Reading a Charged, Tryptophan-Edged Surface: Substitutions in a Two-Helix Binding Face

How does a small protein hold on to a surface that is acidic in one patch, basic in the next and edged with tryptophan? Charges must meet their opposites, greasy side chains must find the aromatic rings, and a residue that suits one patch may be wrong a helical turn away. That is the problem posed by the C-terminal domain-containing protein of sporulation initiation factor Spo0A from Evtepia gabavorous. Spo0A is best known as a DNA-binding master regulator of spore formation.

The binder is an 82-residue minibinder that meets the target with two helices. Nothing described here has been made or tested in a laboratory: the structures and the effects on binding are all computed predictions.

Target sequence: MTKTESTIRFLFGASRKDIRPLVHAVDITIKLMFSQGIPMDDIRVTHAVYPQVAKRLKTRSGASPSAKTTARRIQRLANACWDALVERNLVKEFLGTSLRDLQAPRDLLFYLAAFSHLGIPFFEAVKRYPELLFWPGQWWDDKAETHPHT
Starting binder sequence: DKDEIKEDLKDVYEIFNFFLRLIKYFINEAAKEAYRKWRRRRGYSDDDYDEYLDKINEMYDLLQEFRQNFKKFLKGFLKSIQ

Backbone model:
Amino acid sequence: MTKTESTIRFLFGASRKDIRPLVHAVDITIKLMFSQGIPMDDIRVTHAVYPQVAKRLKTRSGASPSAKTTARRIQRLANACWDALVERNLVKEFLGTSLRDLQAPRDLLFYLAAFSHLGIPFFEAVKRYPELLFWPGQWWDDKAETHPHT
Amino acid sequence: DKDEIKEDLKDVYEIFNFFLRLIKYFINEAAKEAYRKWRRRRGYSDDDYDEYLDKINEMYDLLQEFRQNFKKFLKGFLKSIQ
């Protein structure tokens, strides 16, 4: 069981919901953000995340669901996961701030990716590593290299 | 000179990104309101909510496409003045 799966199962508790679509989405987001070094503002979840999750899922008939159906499932799971964070008073622990509402269900992918992979709250992670959001002031050179020796 | 123009374009790109993040904030607020209505069963069926989320995803895709096209344009302009 991955750290991502353990974290999400903990948040859902005794719920019998199939959490696999959300687990896969967060794990793919981790790969994009941290293995491939793609800033959050450059990640197109509809192209880079949801279709990849769909490939990993099978219906009862053995066919893979569409990316659109998969996106709908993931977004509903993300909303439910946020409700669990709020109900259990875990928002500050996972995010590092007291957000009242989830801004969009896709943002939970990034919150959980940072917490799962770095072991620190999301807003602390972006404060320490601003390159997770974008490459401000240096984007002209960043296409040529990721981090050149100075 | 070329270095000054490059710094100005970097500033323009940063202002552009701020504007796009502001638009994304409003898209996020729309998504949040749709969830509240659906969860509370106030005029949203499951099909209506799903269709609305599809439109939200289309808006996110348009923002990201717009950002990439603008970035490409600025890089092309920079190249043309070298």

On the target, acids D41, D42, D83, D101 and D107 lie among bases R44, K68, R72, R76 and R106, with W139 and W140 at one edge. Each design below is compared with the parent, meaning the best design so far. Try to guess each answer before reading on.

1. On helix 2 of the binder, N57 packs on target T46 and hydrogen-bonds to Q75, while K75 lies against W139 and W140. The substitutions are N57L and K75N. Would N57L plus K75N hurt how this binder sticks to the target? Prediction: Yes, it's expected to hurt, and the parent stays. L57 packs on T46, Y50 and Q75 but has no hydrogen bond, and N75 keeps only W139. A likely reason is that leucine cannot satisfy the polar Q75, though two changes came together and neither can be blamed alone.

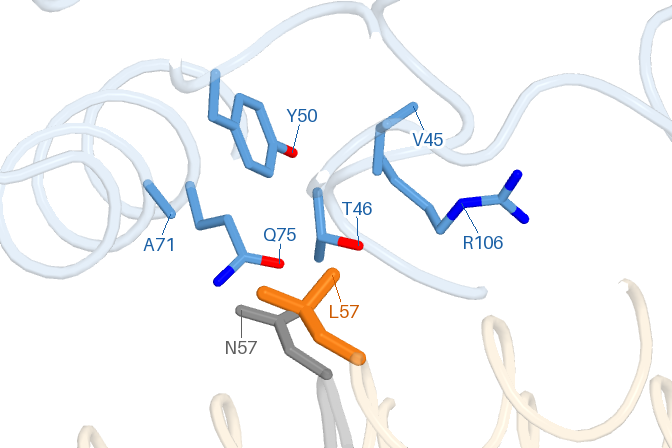
N57L on the binder, with target residues T46, Y50 and Q75 nearby; the old side chain is gray, the new one orange and the target's residues blue. The close-ups each come from a single predicted structure, whose polar contacts are dashed; a bond that most other predictions lack is treated as absent in the text.

2. Binder D50, on helix 2, packs on target R72 and forms a salt bridge with R76. K75 again rests on W139 and W140. The substitutions are D50E and K75F. Does the D50E, K75F variant bind the target more tightly than the parent does? Prediction: No, just as tightly, so the parent is kept. E50 now pairs with both R72 and R76, and F75 packs on W139 alone, while neighboring L74 loses its W139 contact. Perhaps the result is level because glutamate keeps the negative charge that these arginines favor.

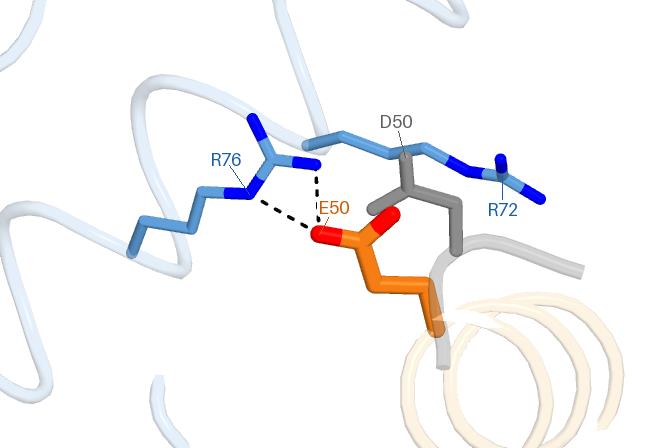
D50E on the binder, shown with target R72 and R76.

3. Y49 of helix 2 hydrogen-bonds to target N79, and L74, near the end of the same helix, packs on W139 and W140. The substitutions are Y49F and L74G. Do Y49F and L74G confer improved recognition of the target? Prediction: No, recognition is expected to worsen, and the parent is unchanged. F49 only grazes N79, and G74 has just a faint contact with W139. Each substitution removes something plausible, a hydroxyl in one case and a greasy side chain in the other, but the pair cannot be separated.

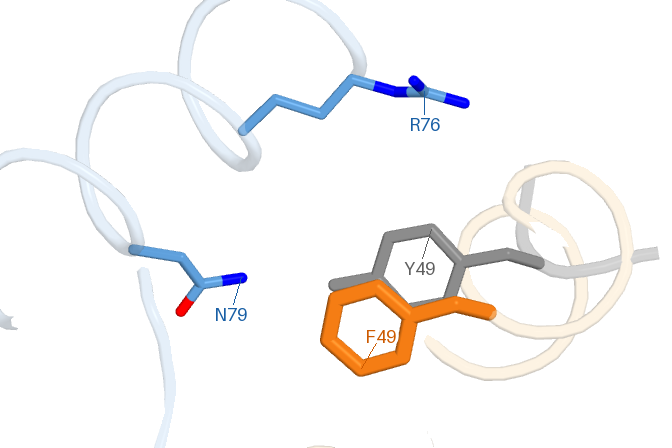
Y49F on the binder, beside target R76 and N79.

4. Binder E65, on helix 2, has no steady contact with the target, and K71 packs on W139. The substitutions are E65D and K71R. Can the E65D, K71R variant out-bind the parent? Prediction: Yes, it can, and it becomes the new parent. D65 forms a salt bridge with target R44, and R71 forms one with D42. Some older contacts vanish, including W38 with R76. Two new pairs of opposite charges probably outweigh those losses, though this design does not show which one matters.

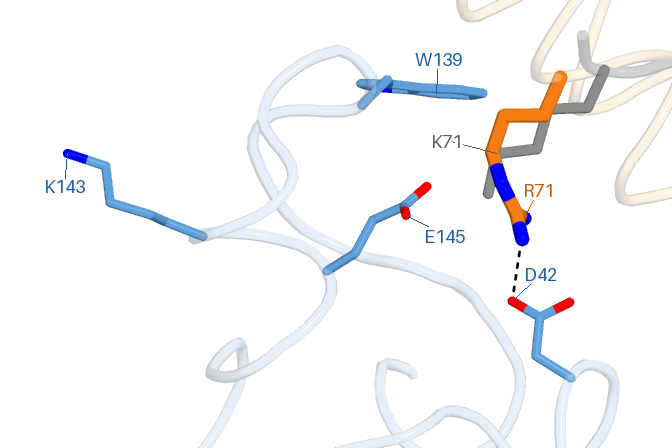
K71R on the binder, with target D42 and W139 among the residues drawn.

5. In this parent, E51 on helix 2 barely reaches target R72, while D54, one turn along, packs on K68 and forms a salt bridge with R72. The substitutions are E51N and D54E. Would E51N and D54E hurt how this binder sticks to the target? Prediction: No, there is likely no real effect, and the parent stays. N51 has no steady contact. E54 still packs on K68 and now pairs with it instead of R72. The likely reason is that position 54 keeps its negative charge beside a basic patch.

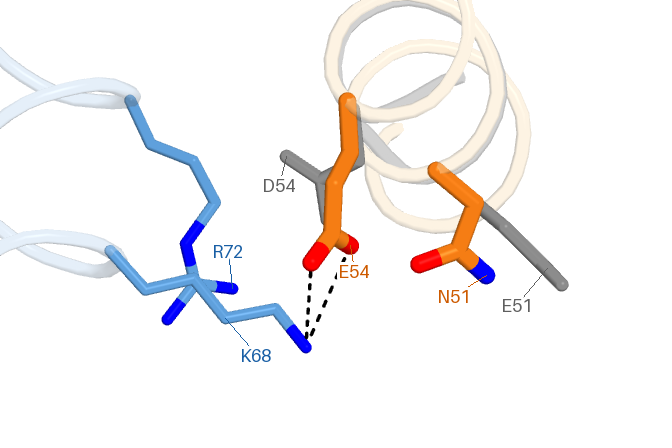
E51N and D54E on the binder, facing target K68 and R72.

6. On helix 1, binder N28 lightly touches target Q103, A104 and D107, and K32 packs on D101 and Q103. The substitutions are N28D and K32G. Does the N28D, K32G variant bind the target more tightly than the parent does? Prediction: Yes, more tightly, and it is carried forward as the parent. The contacts at the two sites do not explain why: D28 sits near D107, a like charge, and G32 hardly meets Q103. Elsewhere, L9 now packs on W139, E29 hydrogen-bonds to Q103 and W38 packs on R76, so a small resettling of the binder may be responsible.

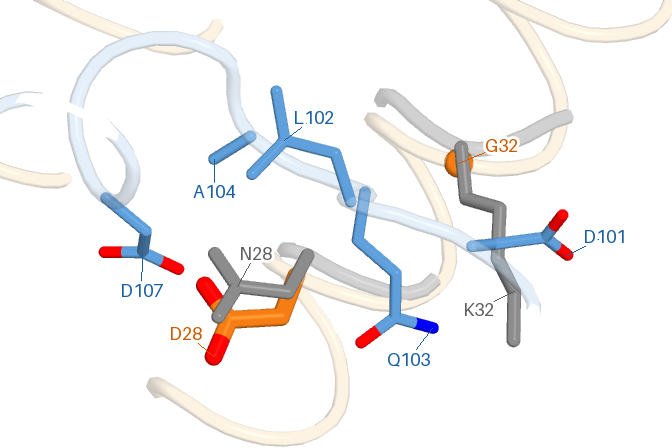
N28D and K32G on the binder, near target D101, Q103, A104 and D107.

7. Binder R21, on helix 1, forms a salt bridge with target D41. L53, on helix 2, packs on Q75 and P105. The substitutions are R21I and L53K. Do R21I and L53K confer improved recognition of the target? Prediction: No, recognition worsens by a large margin, and the parent is retained. The predicted complex is too uncertain for any new contacts to be read. One plausible cause is the lysine, which puts a charge where a greasy side chain had been packed, but the lost arginine changed at the same time.

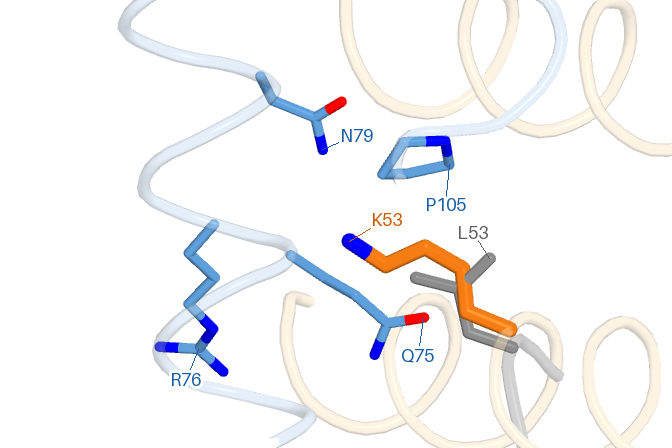
L53K on the binder, with target Q75 and P105 among the residues drawn.

8. K6, near the start of helix 1, makes only slight contact with target W140. D50, on helix 2, packs on R72 and forms a salt bridge with R76. The substitutions are K6M and D50V. Can the K6M, D50V variant out-bind the parent? Prediction: No, it falls far short, and the parent stands. M6 actually packs on W140, while V50 touches R72 and no longer pairs with R76. Binder D46 also loses its backbone hydrogen bond to R76. Valine's lack of charge and polarity probably costs something here, although K6M may contribute too.

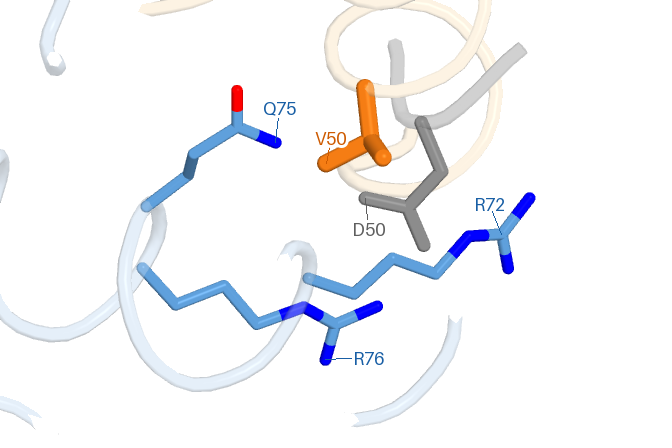
D50V on the binder, beside target R72, Q75 and R76.

9. Binder Y35, in the second half of helix 1, packs on target N79 and hydrogen-bonds to D83. This design has a single substitution, Y35R. Would Y35R hurt how this binder sticks to the target? Prediction: No, it should actually help, and the design becomes the parent. R35 hydrogen-bonds to N79, forms salt bridges with both D83 and D101, and packs on L102. Neighboring R36 gives up its own salt bridge with D101. The likely gain is a positive charge that serves two acids at once.

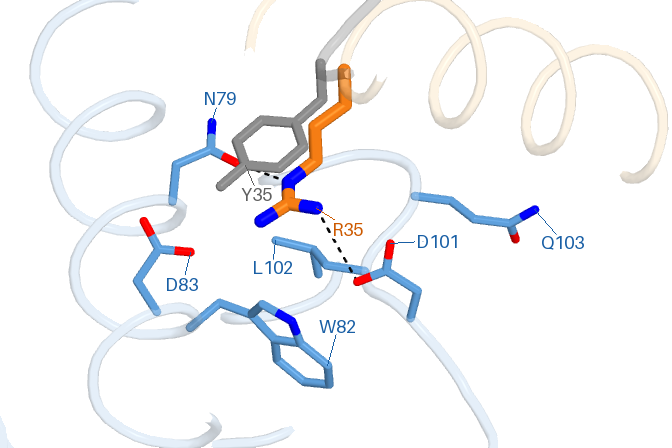
Y35R on the binder, with target N79, D83, D101 and L102 among the residues drawn.

10. Two acids on helix 2 change here: D54, which forms salt bridges with target K68 and R72, and D65, which forms one with R44. The substitutions are D54E and D65E. Does the D54E, D65E variant bind the target more tightly than the parent does? Prediction: No, just as tightly, and the parent remains. E54 keeps both salt bridges and packs on K68 as well, but E65 has no steady contact. The charge at position 54 survives, which may be why little changes there.

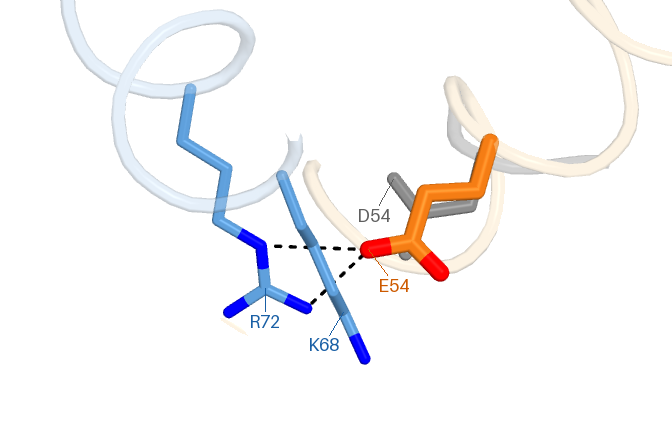
D54E on the binder, shown with target K68 and R72.

11. K10 on helix 1 and L78 near the end of helix 2 both pack on target W140. The substitutions are K10A and L78I. Do K10A and L78I confer improved recognition of the target? Prediction: No; recognition is expected to be unaffected, and the parent is kept. A10 and I78 still pack on W140. This tryptophan seems to accept various nonpolar partners, so lysine's charge probably adds little at position 10.

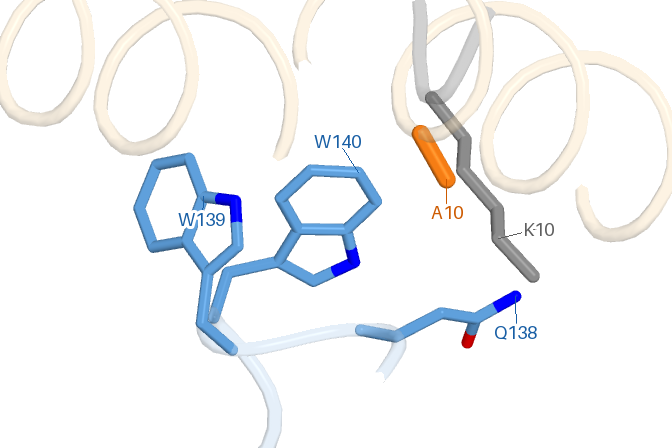
K10A on the binder, near target W139 and W140.

12. Binder L9, on helix 1, packs on target W139. R35, farther along that helix, hydrogen-bonds to N79, pairs with D83 and D101, and packs on L102. The substitutions are L9A and R35H. Can the L9A, R35H variant out-bind the parent? Prediction: No, it falls short, and the parent does not change. A9 has no steady contact, and H35 keeps only the hydrogen bond to N79, although R36 now pairs with D101. Histidine is shorter than arginine and usually uncharged near neutral pH, a likely handicap between two acids, but the loss at L9 came with it.

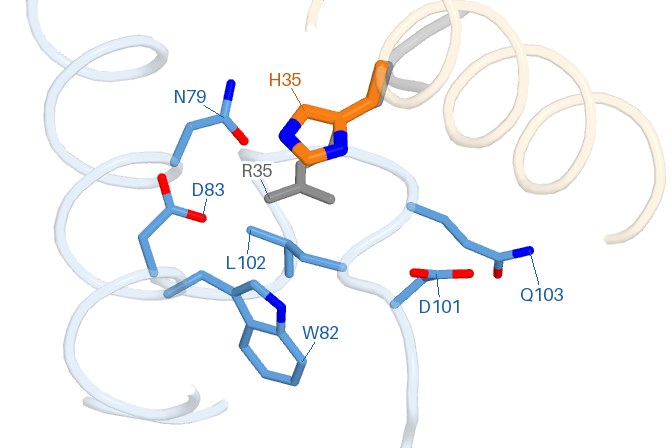
R35H on the binder, with target N79, D83, D101 and L102 among the residues drawn.

13. I27, on helix 1, has no steady contact with the target, while D65 on helix 2 forms a salt bridge with R44. The substitutions are I27V and D65E. Would I27V and D65E hurt how this binder sticks to the target? Prediction: No, likely no real effect, so the parent carries on. V27 is as detached from the target as I27 was, and E65 only brushes R44. Binder Q64 gains a hydrogen bond to the backbone of D42, which may offset the weakened pairing.

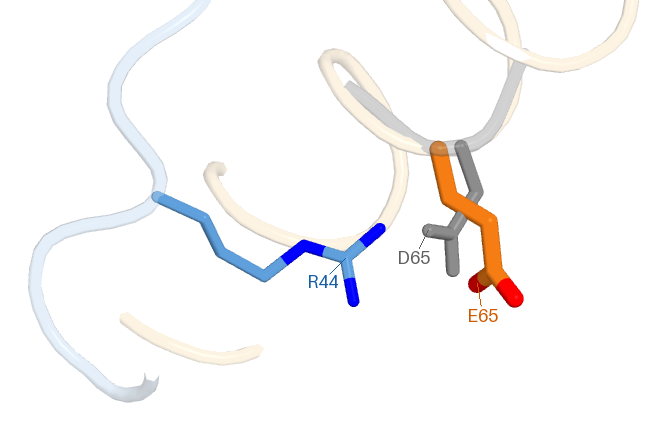
D65E on the binder, facing target R44.

14. In this parent, R21 of helix 1 packs on target F134, and D50 of helix 2 packs on R72 and pairs with R76. The substitutions are R21W and D50Q. Does the R21W, D50Q variant bind the target more tightly than the parent does? Prediction: No, just as tightly, and the parent holds its place. W21 has no steady contact. Q50 packs on R72 and R76 and hydrogen-bonds to Q75, while binder D47 picks up a salt bridge with R76. Glutamine's polarity, together with the acid next door, may make up for the missing charge.

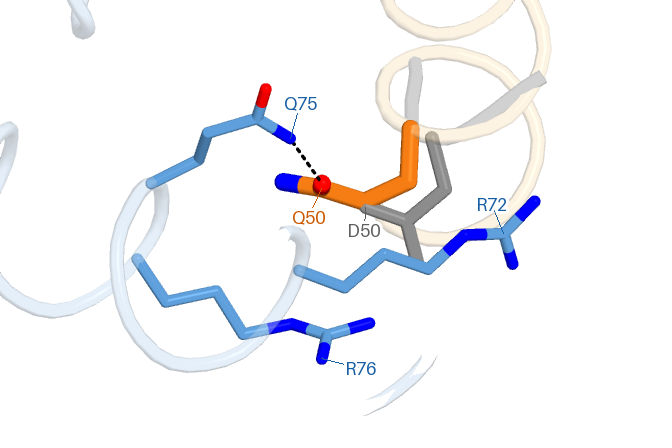
D50Q on the binder, beside target R72, Q75 and R76.

15. On helix 1, binder L9 packs on target W139 and A31 packs on A104. The substitutions are L9Y and A31Q. Do L9Y and A31Q confer improved recognition of the target? Prediction: No, recognition worsens, and the parent remains. Y9 scarcely meets W139, and Q31 still packs on A104. On helix 2, L53 loses P105 and Y60 loses A104, while R35 and R36 gain polar contacts. The larger side chains may be crowding the fit, but which one matters is unresolved.

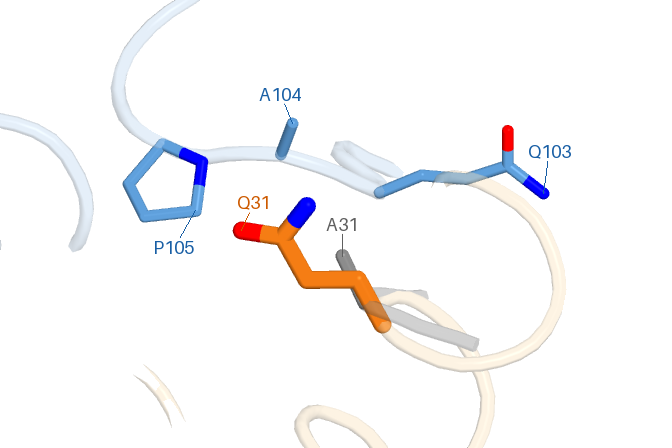
A31Q on the binder, near target Q103, A104 and P105.

16. Binder Q64, on helix 2, packs on target D42 and R44. The single substitution is Q64A. Can the Q64A variant out-bind the parent? Prediction: No, it ties, and the parent is unchanged. A64 still packs on D42. One turn back, binder D61 now packs on R44 and hydrogen-bonds to the backbone of V45, so a neighbor may be covering for the shortened side chain.

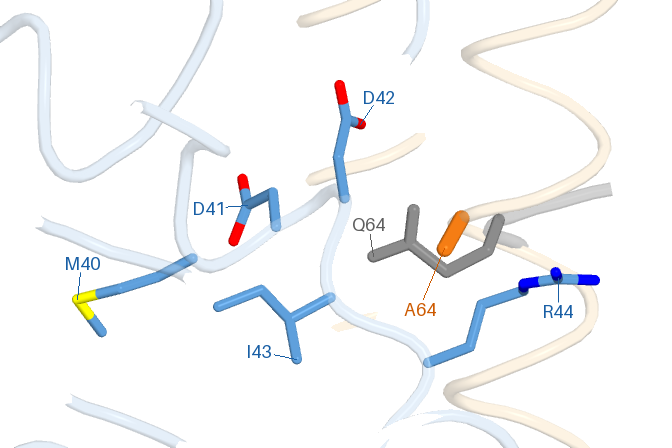
Q64A on the binder, with target D42 and R44 among the residues drawn.

17. Binder D65, on helix 2, forms a salt bridge with target R44, and this time D65E is the only substitution. Would D65E hurt how this binder sticks to the target? Prediction: No, likely no real effect, and the parent stays. E65 hardly touches R44, and K75 loses its contacts with W139. The salt bridge at position 65 therefore seems to add little, perhaps because the binder has many other charged pairs.

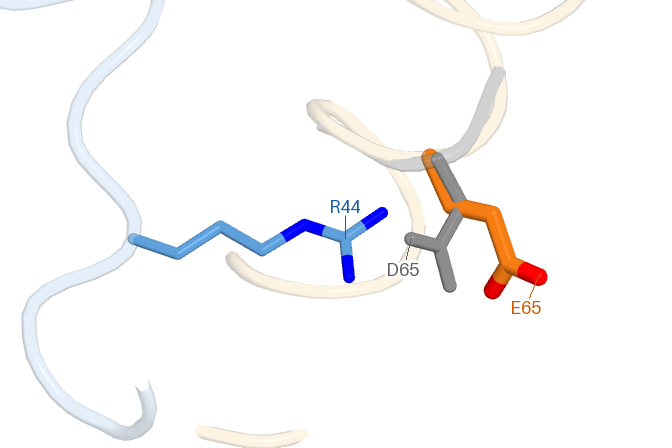
D65E on the binder, alone with target R44.

18. On helix 2, binder Q64 packs on target D42 and R44, and K75 packs on W139 and hydrogen-bonds to its backbone. The substitutions are Q64S and K75L. Does the Q64S, K75L variant bind the target more tightly than the parent does? Prediction: No, just as tightly, and the parent is kept. S64 packs on the same two residues and hydrogen-bonds to the backbone of D41. L75 still packs on W139 but loses the hydrogen bond. A nonpolar side chain plausibly suits the tryptophan about as well as lysine does.

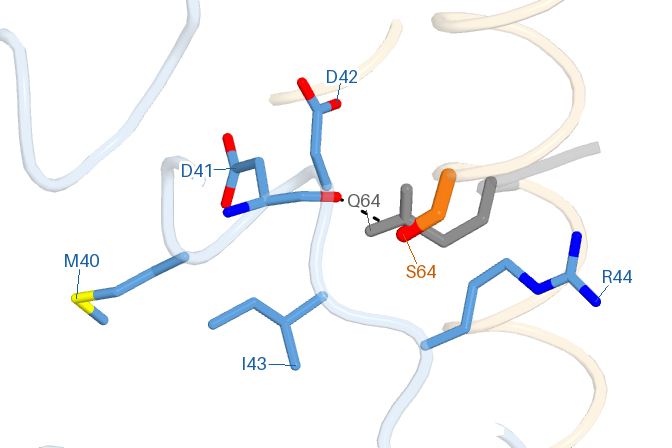
Q64S on the binder, with target D41, D42 and R44 among the residues drawn.

19. Binder L9, on helix 1, packs on target W139. The single substitution is L9A. Does L9A confer improved recognition of the target? Prediction: No; recognition is unaffected, and the parent stands. A9 has no steady contact, and K75 loses its hydrogen bond to the backbone of W139. Other binder residues, including Y13 and L74, pack on that tryptophan, so the leucine may be partly redundant.

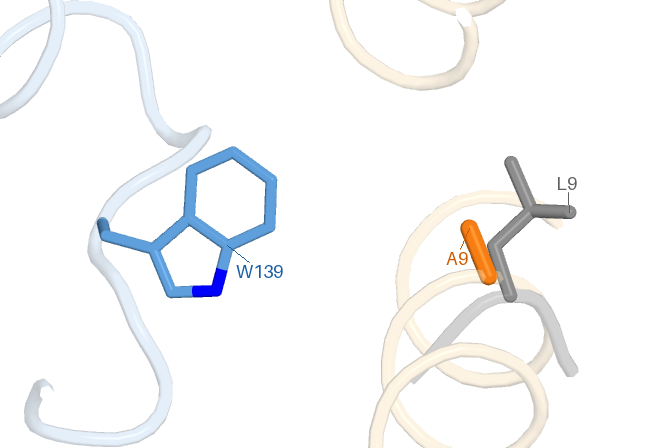
L9A on the binder, beside target W139.

The best design overall is the one from paragraph 9. It carries E65D, K71R, N28D, K32G and Y35R, and is predicted to bind far better than the starting design.

Final binder sequence: DKDEIKEDLKDVYEIFNFFLRLIKYFIDEAAGEARRKWRRRRGYSDDDYDEYLDKINEMYDLLQDFRQNFRKFLKGFLKSIQ

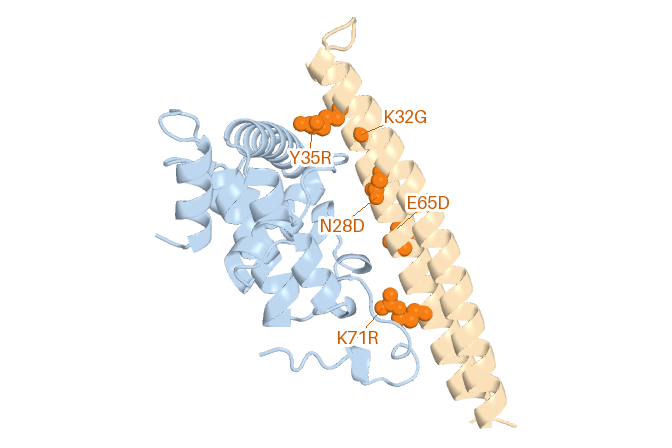
The whole final complex, with the target in pale blue, the binder in pale orange and the side chains that differ from the start as orange spheres.

What does this target want from a binder? The predictions favor, most clearly, a long, positively charged side chain at position 35, within reach of D83 and D101. Arginine there improves on tyrosine by itself. Histidine does worse alongside L9A, and since L9A alone changes nothing, the histidine is the likelier cause.

Along helix 2, position 50 should be polar and able to engage R72 and R76. Aspartate, glutamate and glutamine all serve, while valine appears only in a design that fails badly, together with K6M. Position 53 favors a greasy residue against Q75 and P105. Lysine there coincides with a collapse, and the accompanying loss of R21 is a less likely cause, because R21W is tolerated in another pairing. Position 54 accepts either acid facing K68 and R72.

Arginine at position 71, near D42, is a good choice. It arrived with E65D, but returning position 65 to glutamate later costs nothing, which points toward the arginine. Keeping N57, Y49 and L74 is prudent, though each was changed only in company. N28D and K32G help as a pair, for reasons the contacts leave open.

The tryptophan edge is more forgiving. Positions 10 and 78 tolerate small or reshaped nonpolar side chains, and position 75 accepts phenylalanine or leucine. Position 9 tolerates alanine, while tyrosine there is doubtful, having been tried only with A31Q. Position 64 can shrink without a predicted penalty.

What to avoid, then, is a charge in the greasy spot at 53, a nonpolar residue facing the arginines at 50, and a short or neutral side chain between the acids at 35.